# Designing a minibinder for an Enterococcus DeoR family regulator

The target is a DeoR family transcriptional regulator from Enterococcus, and the sequence used here may be just one of its domains. The site is mostly helical, bringing together residues near the start of the chain and others from its second half.

Target sequence: MIENYIEKEIMRQVKLTEYLYECKKLVISDVAKRLDVSFNTIKRDFDRLVFQLEDYIVSYEITKTHMTVWFDTIYTRYDLIKQIYSYSKFLNVCLLYLTDETNYLTIVENEFVSVTKAFQLKKMLNNIL

The starting minibinder, 63 residues long: MRISRPNLRVLFNYLAENAISAARSSGASSAEGARLIELLSKLFKAFFDDDDDRRRRRRRRRR

The predicted pose of the binder on its target:
């Protein structure tokens, strides 16, 4: 499925965002076990998430054991997840393909991917579509 | 990591909304708009129809 082509860190950040949206406060070790990554990986994911969702967050807190985020209540889960997806190079290439095949090559060059990677992404998209 | 069906819907809506917005911003022609609608229809089928059919057929036969 398409999730196998999306960056693993993007998909993990979507899951972490969902957990924080539903629960507000998480035990870091439980999240690390659930997502099958190290404790330090989850802490780095939290730092990235807070940066990426800065405009959607009222406040946040992280301790040695817990992480907490208070999202602005005007935003839905959909709004938050859309913002995380906007950081995916693969999905940005998908959007270009949907709108203009010629433009996808330009964005791939500017999105810091090799010509070989661009062709791989194009082949994956053709297999999906 | 498996994507949930609600998240699959979010992903599709993300792609569709952004592609339509980009087409409008670039002044897409009627032909370009029709191409986009066709691609989005294929994408929707790829996301939802094949997996649903397989899961429903399996459930019916086993139950």
């Amino acid at each position: 499925m398409i999730e196998n082509y999306i960056e693993k860190e993007i998909m993990r950040q979507v899951k972490l965002t969902e957990y924080l949206y539903e629960c507000k406060k998480l035990v870091i070790s439980d999240v690390a076990k659930r997502l099958d990554v190290s404790f330090n990986t989850i802490k780095r994911d939290f730092d990235r998430l807070v940066f990426q969702l800065e405009d959607y967050i009222v406040s946040y807190e992280i301790t040695k054991t817990h992480m907490t985020v208070w999202f602005d209540t005007i935003y839905t889960r959909y709004d938050l997840i859309k913002q995380i997806y906007s950081y995916s190079k693969f999905l940005n290439v998908c959007l270009l393909y949907l709108t203009d095949e010629t433009n996808y090559l330009t964005i791939v060059e500017n999105e810091f991917v090799s010509v070989t990677k661009a062709f791989q992404l194009k082949k994956m998209l053709n297999n999906i579509l | 990591m498996r994507i949930s069906r609600p998240n699959l819907r979010v992903l599709f809506n993300y792609l569709a909304e952004n592609a339509i917005s980009a087409a409008r911003s670039s002044g897409a022609s009627s032909a370009e708009g029709a191409r986009l609608i066709e691609l989005l229809s294929k994408l929707f089928k790829a996301f939802f129809d094949d997996d649903d059919d397989r899961r429903r057929r399996r459930r019916r036969r086993r139950r």

All structures here are computed, and every verdict on binding comes from a prediction of the interface, not from a measurement. Each candidate is made from the best design so far and compared with it.

## Candidate 1: R54E

Problem: What does reversing a charge in the binder's third helix with R54E do?

Solution: The mutation is predicted to be tolerated. Neither arginine nor glutamate keeps a steady contact with the target here, which probably explains why the charge matters so little. The starting design stays.

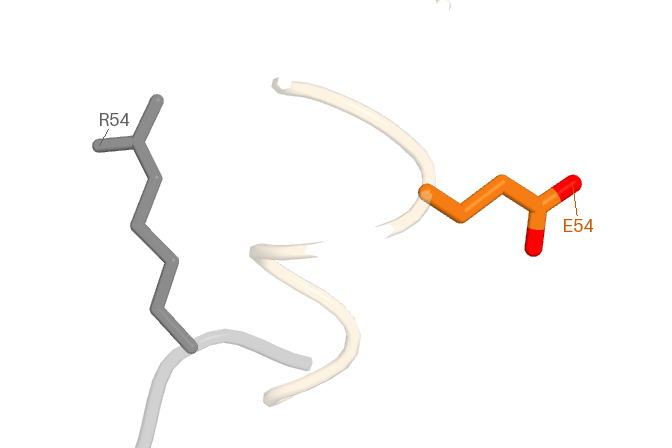
R54E, with the old binder laid onto the new pose and no target residue near enough to draw; close-ups show the old side chain in gray, the new one in orange and target residues in blue. In every panel, a dashed line is a polar contact in that particular model; only those that persist from model to model count as bonds in the text.

## Candidate 2: L36S

Problem: How does the design fare when L36S puts a small polar residue in its second helix?

Solution: Predicted binding is far weaker. Binder Leu36 rests against target Leu98, whereas the serine version has no reliable placement on the target. Losing a hydrophobic contact is a likely cause, and leucine stays.

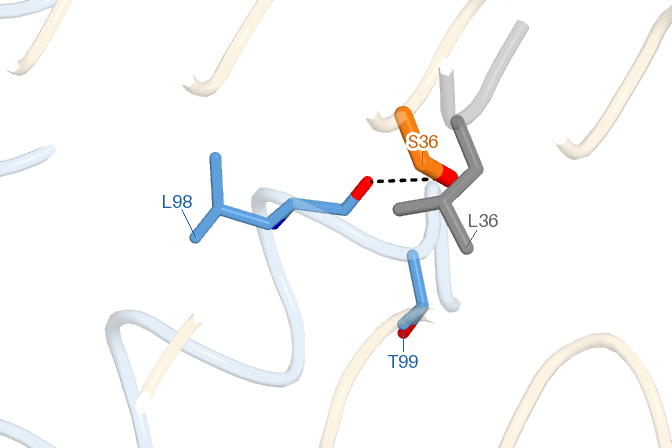
L36S beside target Leu98 and Thr99.

## Candidate 3: N13E

Problem: What comes of N13E, which adds a negative charge to the binder's first helix?

Solution: Predicted binding is essentially unchanged. Neither asparagine nor glutamate engages the target consistently, so the charge seems to have little to act on. The mutation is not kept.

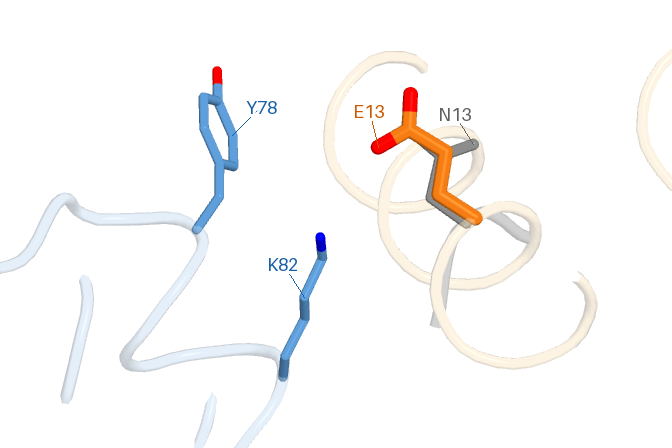
N13E with target Tyr78 and Lys82.

## Candidate 4: L8I

Problem: L8I swaps a leucine in the first helix for its isomer. What follows?

Solution: The mutation is predicted to be very damaging. Binder Leu8 only grazes target Ile2, yet with isoleucine the complex cannot be modelled confidently. So light a contact does not explain so large a loss. Leu8 stays.

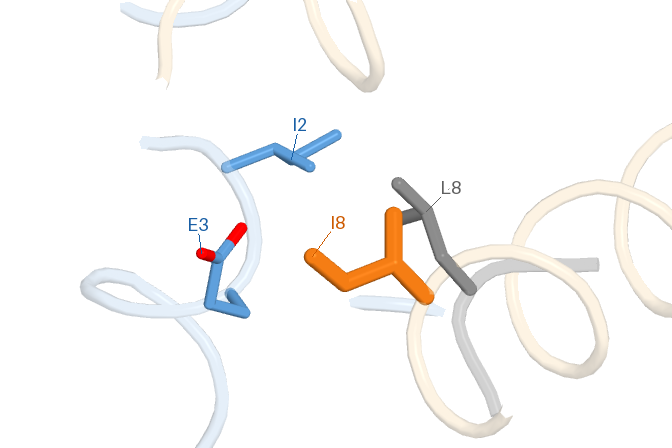
L8I near target Ile2 and Glu3.

## Candidate 5: Y14F

Problem: What happens when Y14F removes a hydroxyl from the first helix?

Solution: The candidate scores about level with the best design so far. Binder Tyr14 lies against target Lys82, Tyr85, Ser86 and Leu95. Phenylalanine trades Lys82 for Leu91, while binder Leu39 and Lys42 pick up target Leu129. The hydroxyl appears dispensable, but with no clear gain, tyrosine remains.

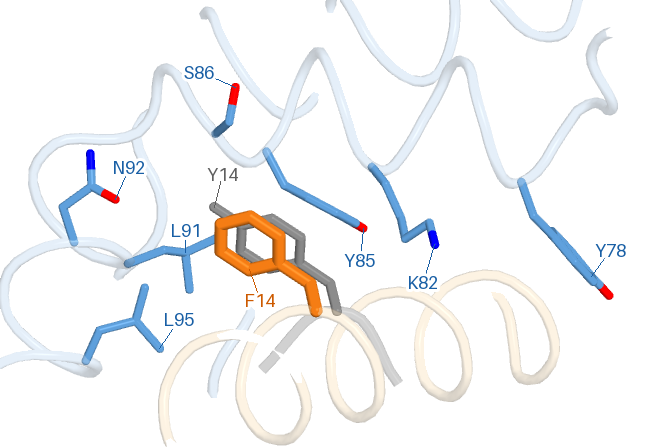
Y14F among target Tyr78, Lys82, Tyr85, Ser86, Leu91, Asn92 and Leu95.

## Candidate 6: D51I

Problem: D51I turns an acidic residue in the third helix into a hydrophobic one. What is the effect?

Solution: The predicted effect is negative. Binder Asp51 has no lasting target contact, while isoleucine reaches target Met1. Binder Leu11 also gains target Ile6, and binder Ala46 gains target Ile128. These additions do not account for the decline, a reminder that extra contacts need not improve a design. Asp51 stays.

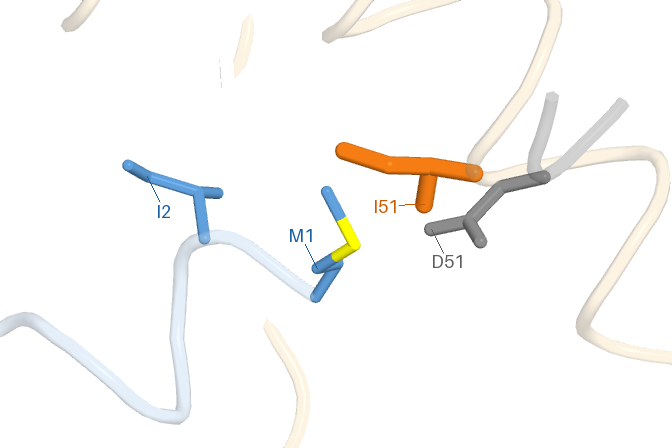
D51I with target Met1 and Ile2, the old binder laid onto the new pose.

## Candidate 7: L43V

Problem: How does shortening a side chain in the second helix with L43V play out?

Solution: Predicted binding is weaker. Both leucine and valine touch target Leu129, so the contacts alone give no explanation. The shorter valine may fill the space less well, or suit the helix less. Leucine is retained.

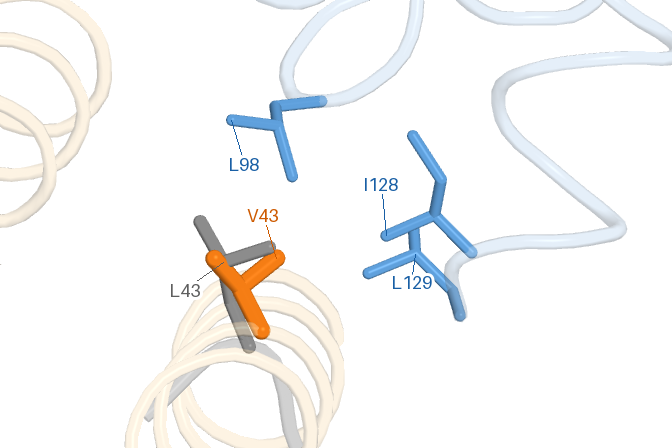
L43V with target Leu98, Ile128 and Leu129.

## Candidate 8: L39R

Problem: What does L39R do by placing a long, positively charged residue in the second helix?

Solution: The mutation is predicted to be advantageous. Binder Leu39 simply leans on target Leu98. Arginine keeps that contact, lies against target Tyr97, and hydrogen bonds to the backbone of Tyr97 and Asp100. Its hydrocarbon stem and polar tip plausibly suit this spot, where a target helix gives way to a loop.

Elsewhere, binder Leu15, Leu43 and Ala46 gain target Cys94, Leu98 and Ile128, respectively, while binder Leu11 loses target Ile2. L39R is carried forward.

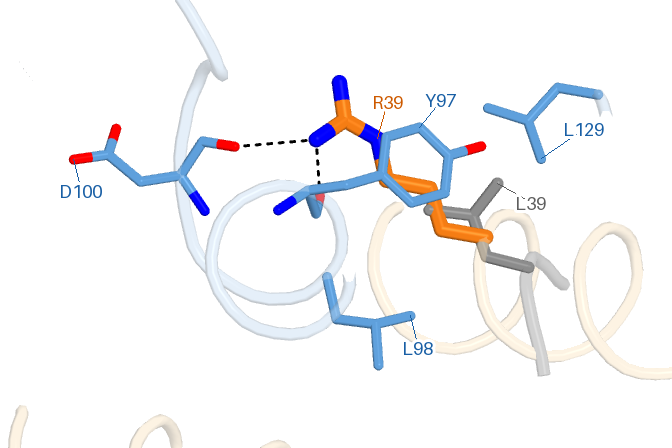
L39R with target Tyr97, Leu98, Asp100 and Leu129.

## Candidate 9: L11V

Problem: How does shortening a side chain in the first helix with L11V turn out?

Solution: Predicted binding is stronger. Valine keeps leucine's contacts with target Tyr85 and Leu91 and adds target Ile6, while binder Leu8 settles against target Ile2. A compact side chain may let the helix sit more snugly on this hydrophobic surface. The best design so far now carries L39R+L11V.

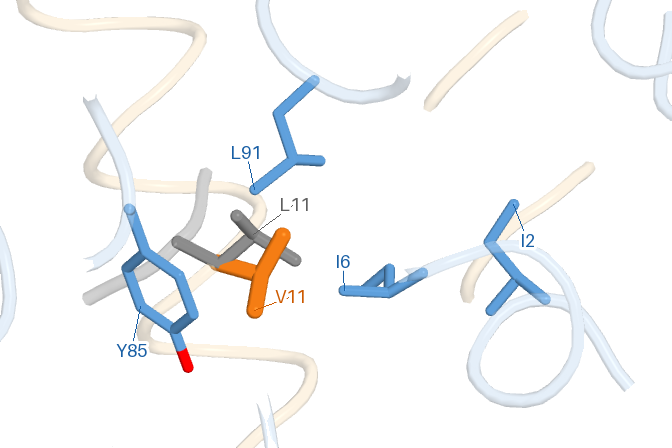
L11V among target Ile2, Ile6, Tyr85 and Leu91.

## Candidate 10: L36S

Problem: What does L36S do in the second helix of the L39R+L11V design?

Solution: The candidate scores far below the best design so far. Serine hydrogen bonds to the backbone of target Leu98, replacing leucine's packing against that residue, and binder Val10 gains target Tyr85. The polar bond seems a poor substitute for hydrophobic bulk, and Leu36 stays again.

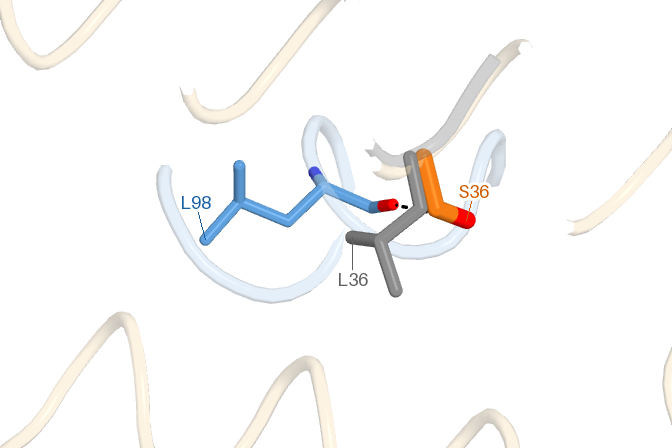
L36S beside target Leu98.

## Candidate 11: L15G

Problem: L15G removes a side chain from the first helix. What is the result?

Solution: The predicted effect is strongly negative. Binder Leu15 nestles against target Leu91, Cys94 and Leu95, and with glycine no dependable binding arrangement emerges. Glycine probably leaves that patch uncovered and may also loosen the helix. The mutation is dropped.

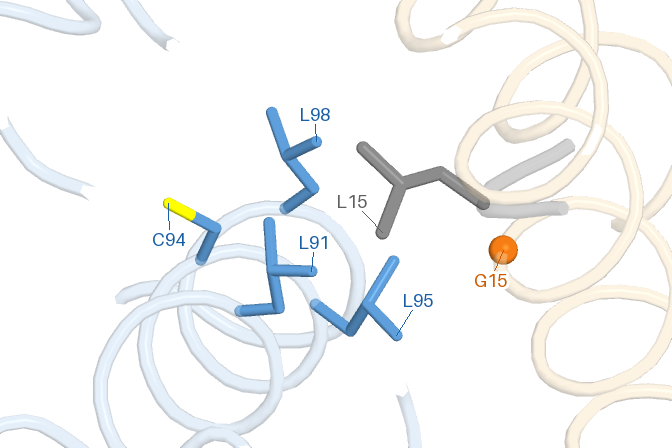
L15G with target Leu91, Cys94, Leu95 and Leu98.

## Candidate 12: I3F

Problem: What happens when I3F puts an aromatic ring in the binder's opening loop?

Solution: The mutation is predicted to be damaging. Binder Ile3 touches target Glu3, and phenylalanine reaches both Glu3 and Met11. The broader contact leaves the decline unexplained. Isoleucine remains.

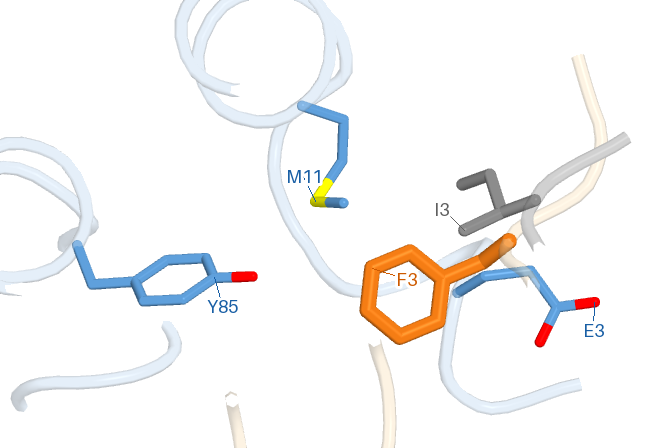
I3F with target Glu3, Met11 and Tyr85.

## Candidate 13: L36I

Problem: L36I changes a side chain's shape in the second helix while keeping its size. How does it fare?

Solution: Predicted binding is weaker. Leucine sits against target Leu98, but isoleucine only brushes it. Together with the serine results, this suggests that the position needs leucine's shape as well as its hydrophobicity. Leu36 is kept.

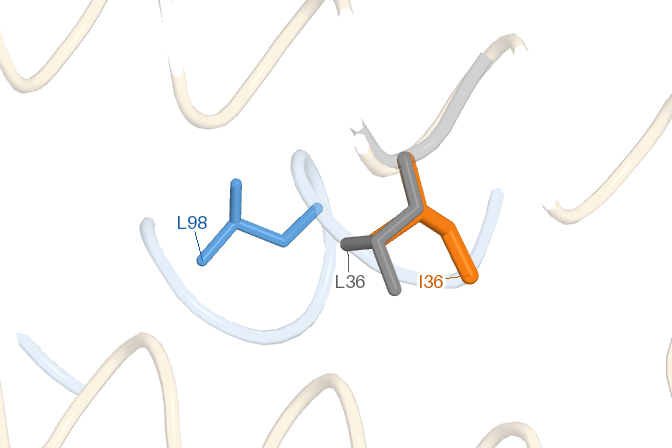
L36I beside target Leu98.

## Candidate 14: L15I

Problem: What does the same exchange do in the first helix, as L15I?

Solution: It is predicted to be tolerated. Isoleucine preserves the contacts with target Leu91, Cys94 and Leu95. Meanwhile, binder Leu43 gains target Cys94 and binder Arg39 loses target Leu98. Given the glycine result, hydrophobic bulk seems to matter more here than exact branching. The design keeps Leu15.

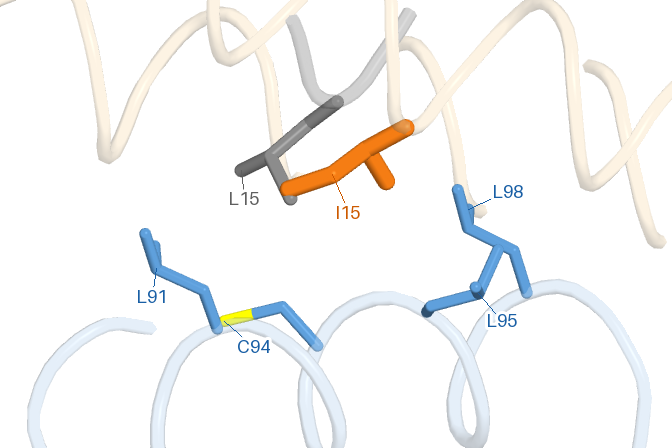
L15I with target Leu91, Cys94, Leu95 and Leu98.

## Candidate 15: K42I

Problem: What comes of K42I, which makes a charged position in the second helix hydrophobic?

Solution: The candidate scores below the best design so far. Lysine and isoleucine both just skim target Tyr97 and Leu129, so the swap brings no new packing, and the contacts do not reveal the cause of the loss. Lys42 stays.

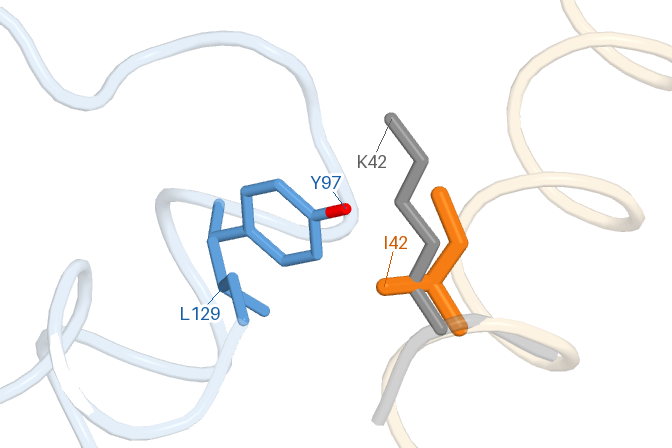
K42I near target Tyr97 and Leu129.

## Candidate 16: V11F

Problem: How does the design respond when V11F puts an aromatic ring in the first helix?

Solution: Predicted binding is much weaker. Phenylalanine still meets target Tyr85 and Leu91 but gives up Ile6. Binder Leu15 loses target Leu91, and binder Met1 gains target Leu35. With valine ahead of leucine and far ahead of phenylalanine, the likely reading is that space here is tight. Val11 stays.

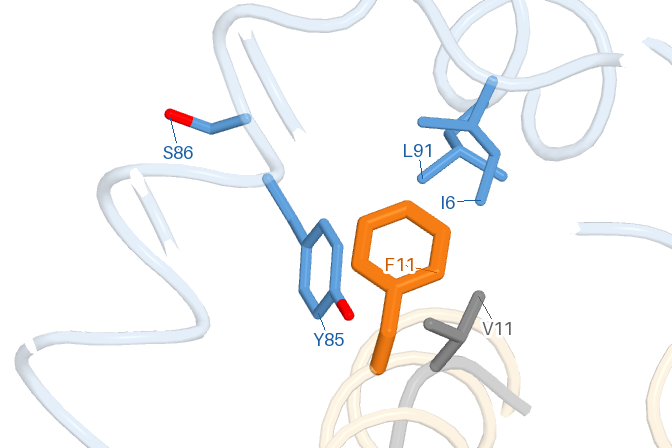
V11F among target Ile6, Tyr85, Ser86 and Leu91.

## Candidate 17: Y14W

Problem: How does the design respond when Y14W enlarges an aromatic residue in the first helix?

Solution: The predicted effect is positive. In the best design so far, binder Tyr14 contacts target Lys82 and Tyr85. Tryptophan keeps Lys82 and exchanges Tyr85 for Ser86 and Leu91. Binder Pro6 gains target Tyr78, while binder Leu15 loses target Leu91.

Phenylalanine also reaches Leu91 in the earlier design without a clear benefit, so the advantage may come from tryptophan's broader ring rather than that contact alone. Y14W is kept.

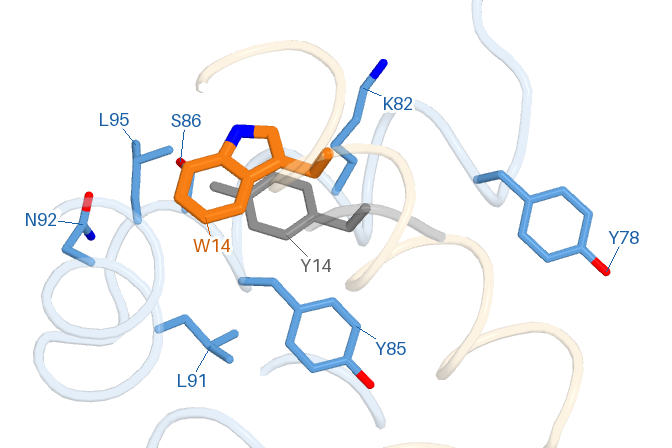
Y14W among target Tyr78, Lys82, Tyr85, Ser86, Leu91, Asn92 and Leu95.

## The resulting design: L11V+Y14W+L39R

The best design overall carries L11V+Y14W+L39R. Its predicted binding is far stronger than that of the starting design, and its interface is modelled with confidence.

Final sequence: MRISRPNLRVVFNWLAENAISAARSSGASSAEGARLIERLSKLFKAFFDDDDDRRRRRRRRRR

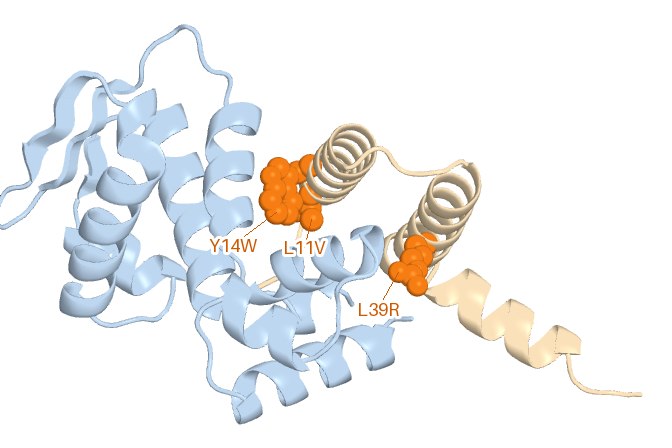
The whole final complex, with the target in pale blue, the binder in pale orange and the side chains of L11V+Y14W+L39R as orange spheres.

## What this target wants from a binder

The predictions favor a largely hydrophobic face built from two helices. On the binder's first helix, they favor a compact valine at position 11 against target Tyr85 and Leu91, and a broad tryptophan at 14 against target Lys82, Ser86 and Leu91. Position 15 takes leucine or isoleucine over target Cys94 and Leu95. Binder Asn7 also hydrogen bonds to target Glu18, though no candidate tests its importance.

On the second helix, the modelled interface centers on target Leu98, with leucine preferred at binder positions 36 and 43. Arginine is favored at 39, where in the final model it combines packing with a hydrogen bond to the backbone of target Tyr97 and a salt bridge to target Asp100.

The predictions argue most strongly against serine at binder position 36, glycine at 15, phenylalanine at 11 and isoleucine at 8. They also disfavor L36I, L43V, I3F, K42I and D51I, while the charge changes tried at 13 and 54 make little difference. Hydrophobic residues appear to help where their shape fits the target, and simply adding more around the edges brings no predicted benefit.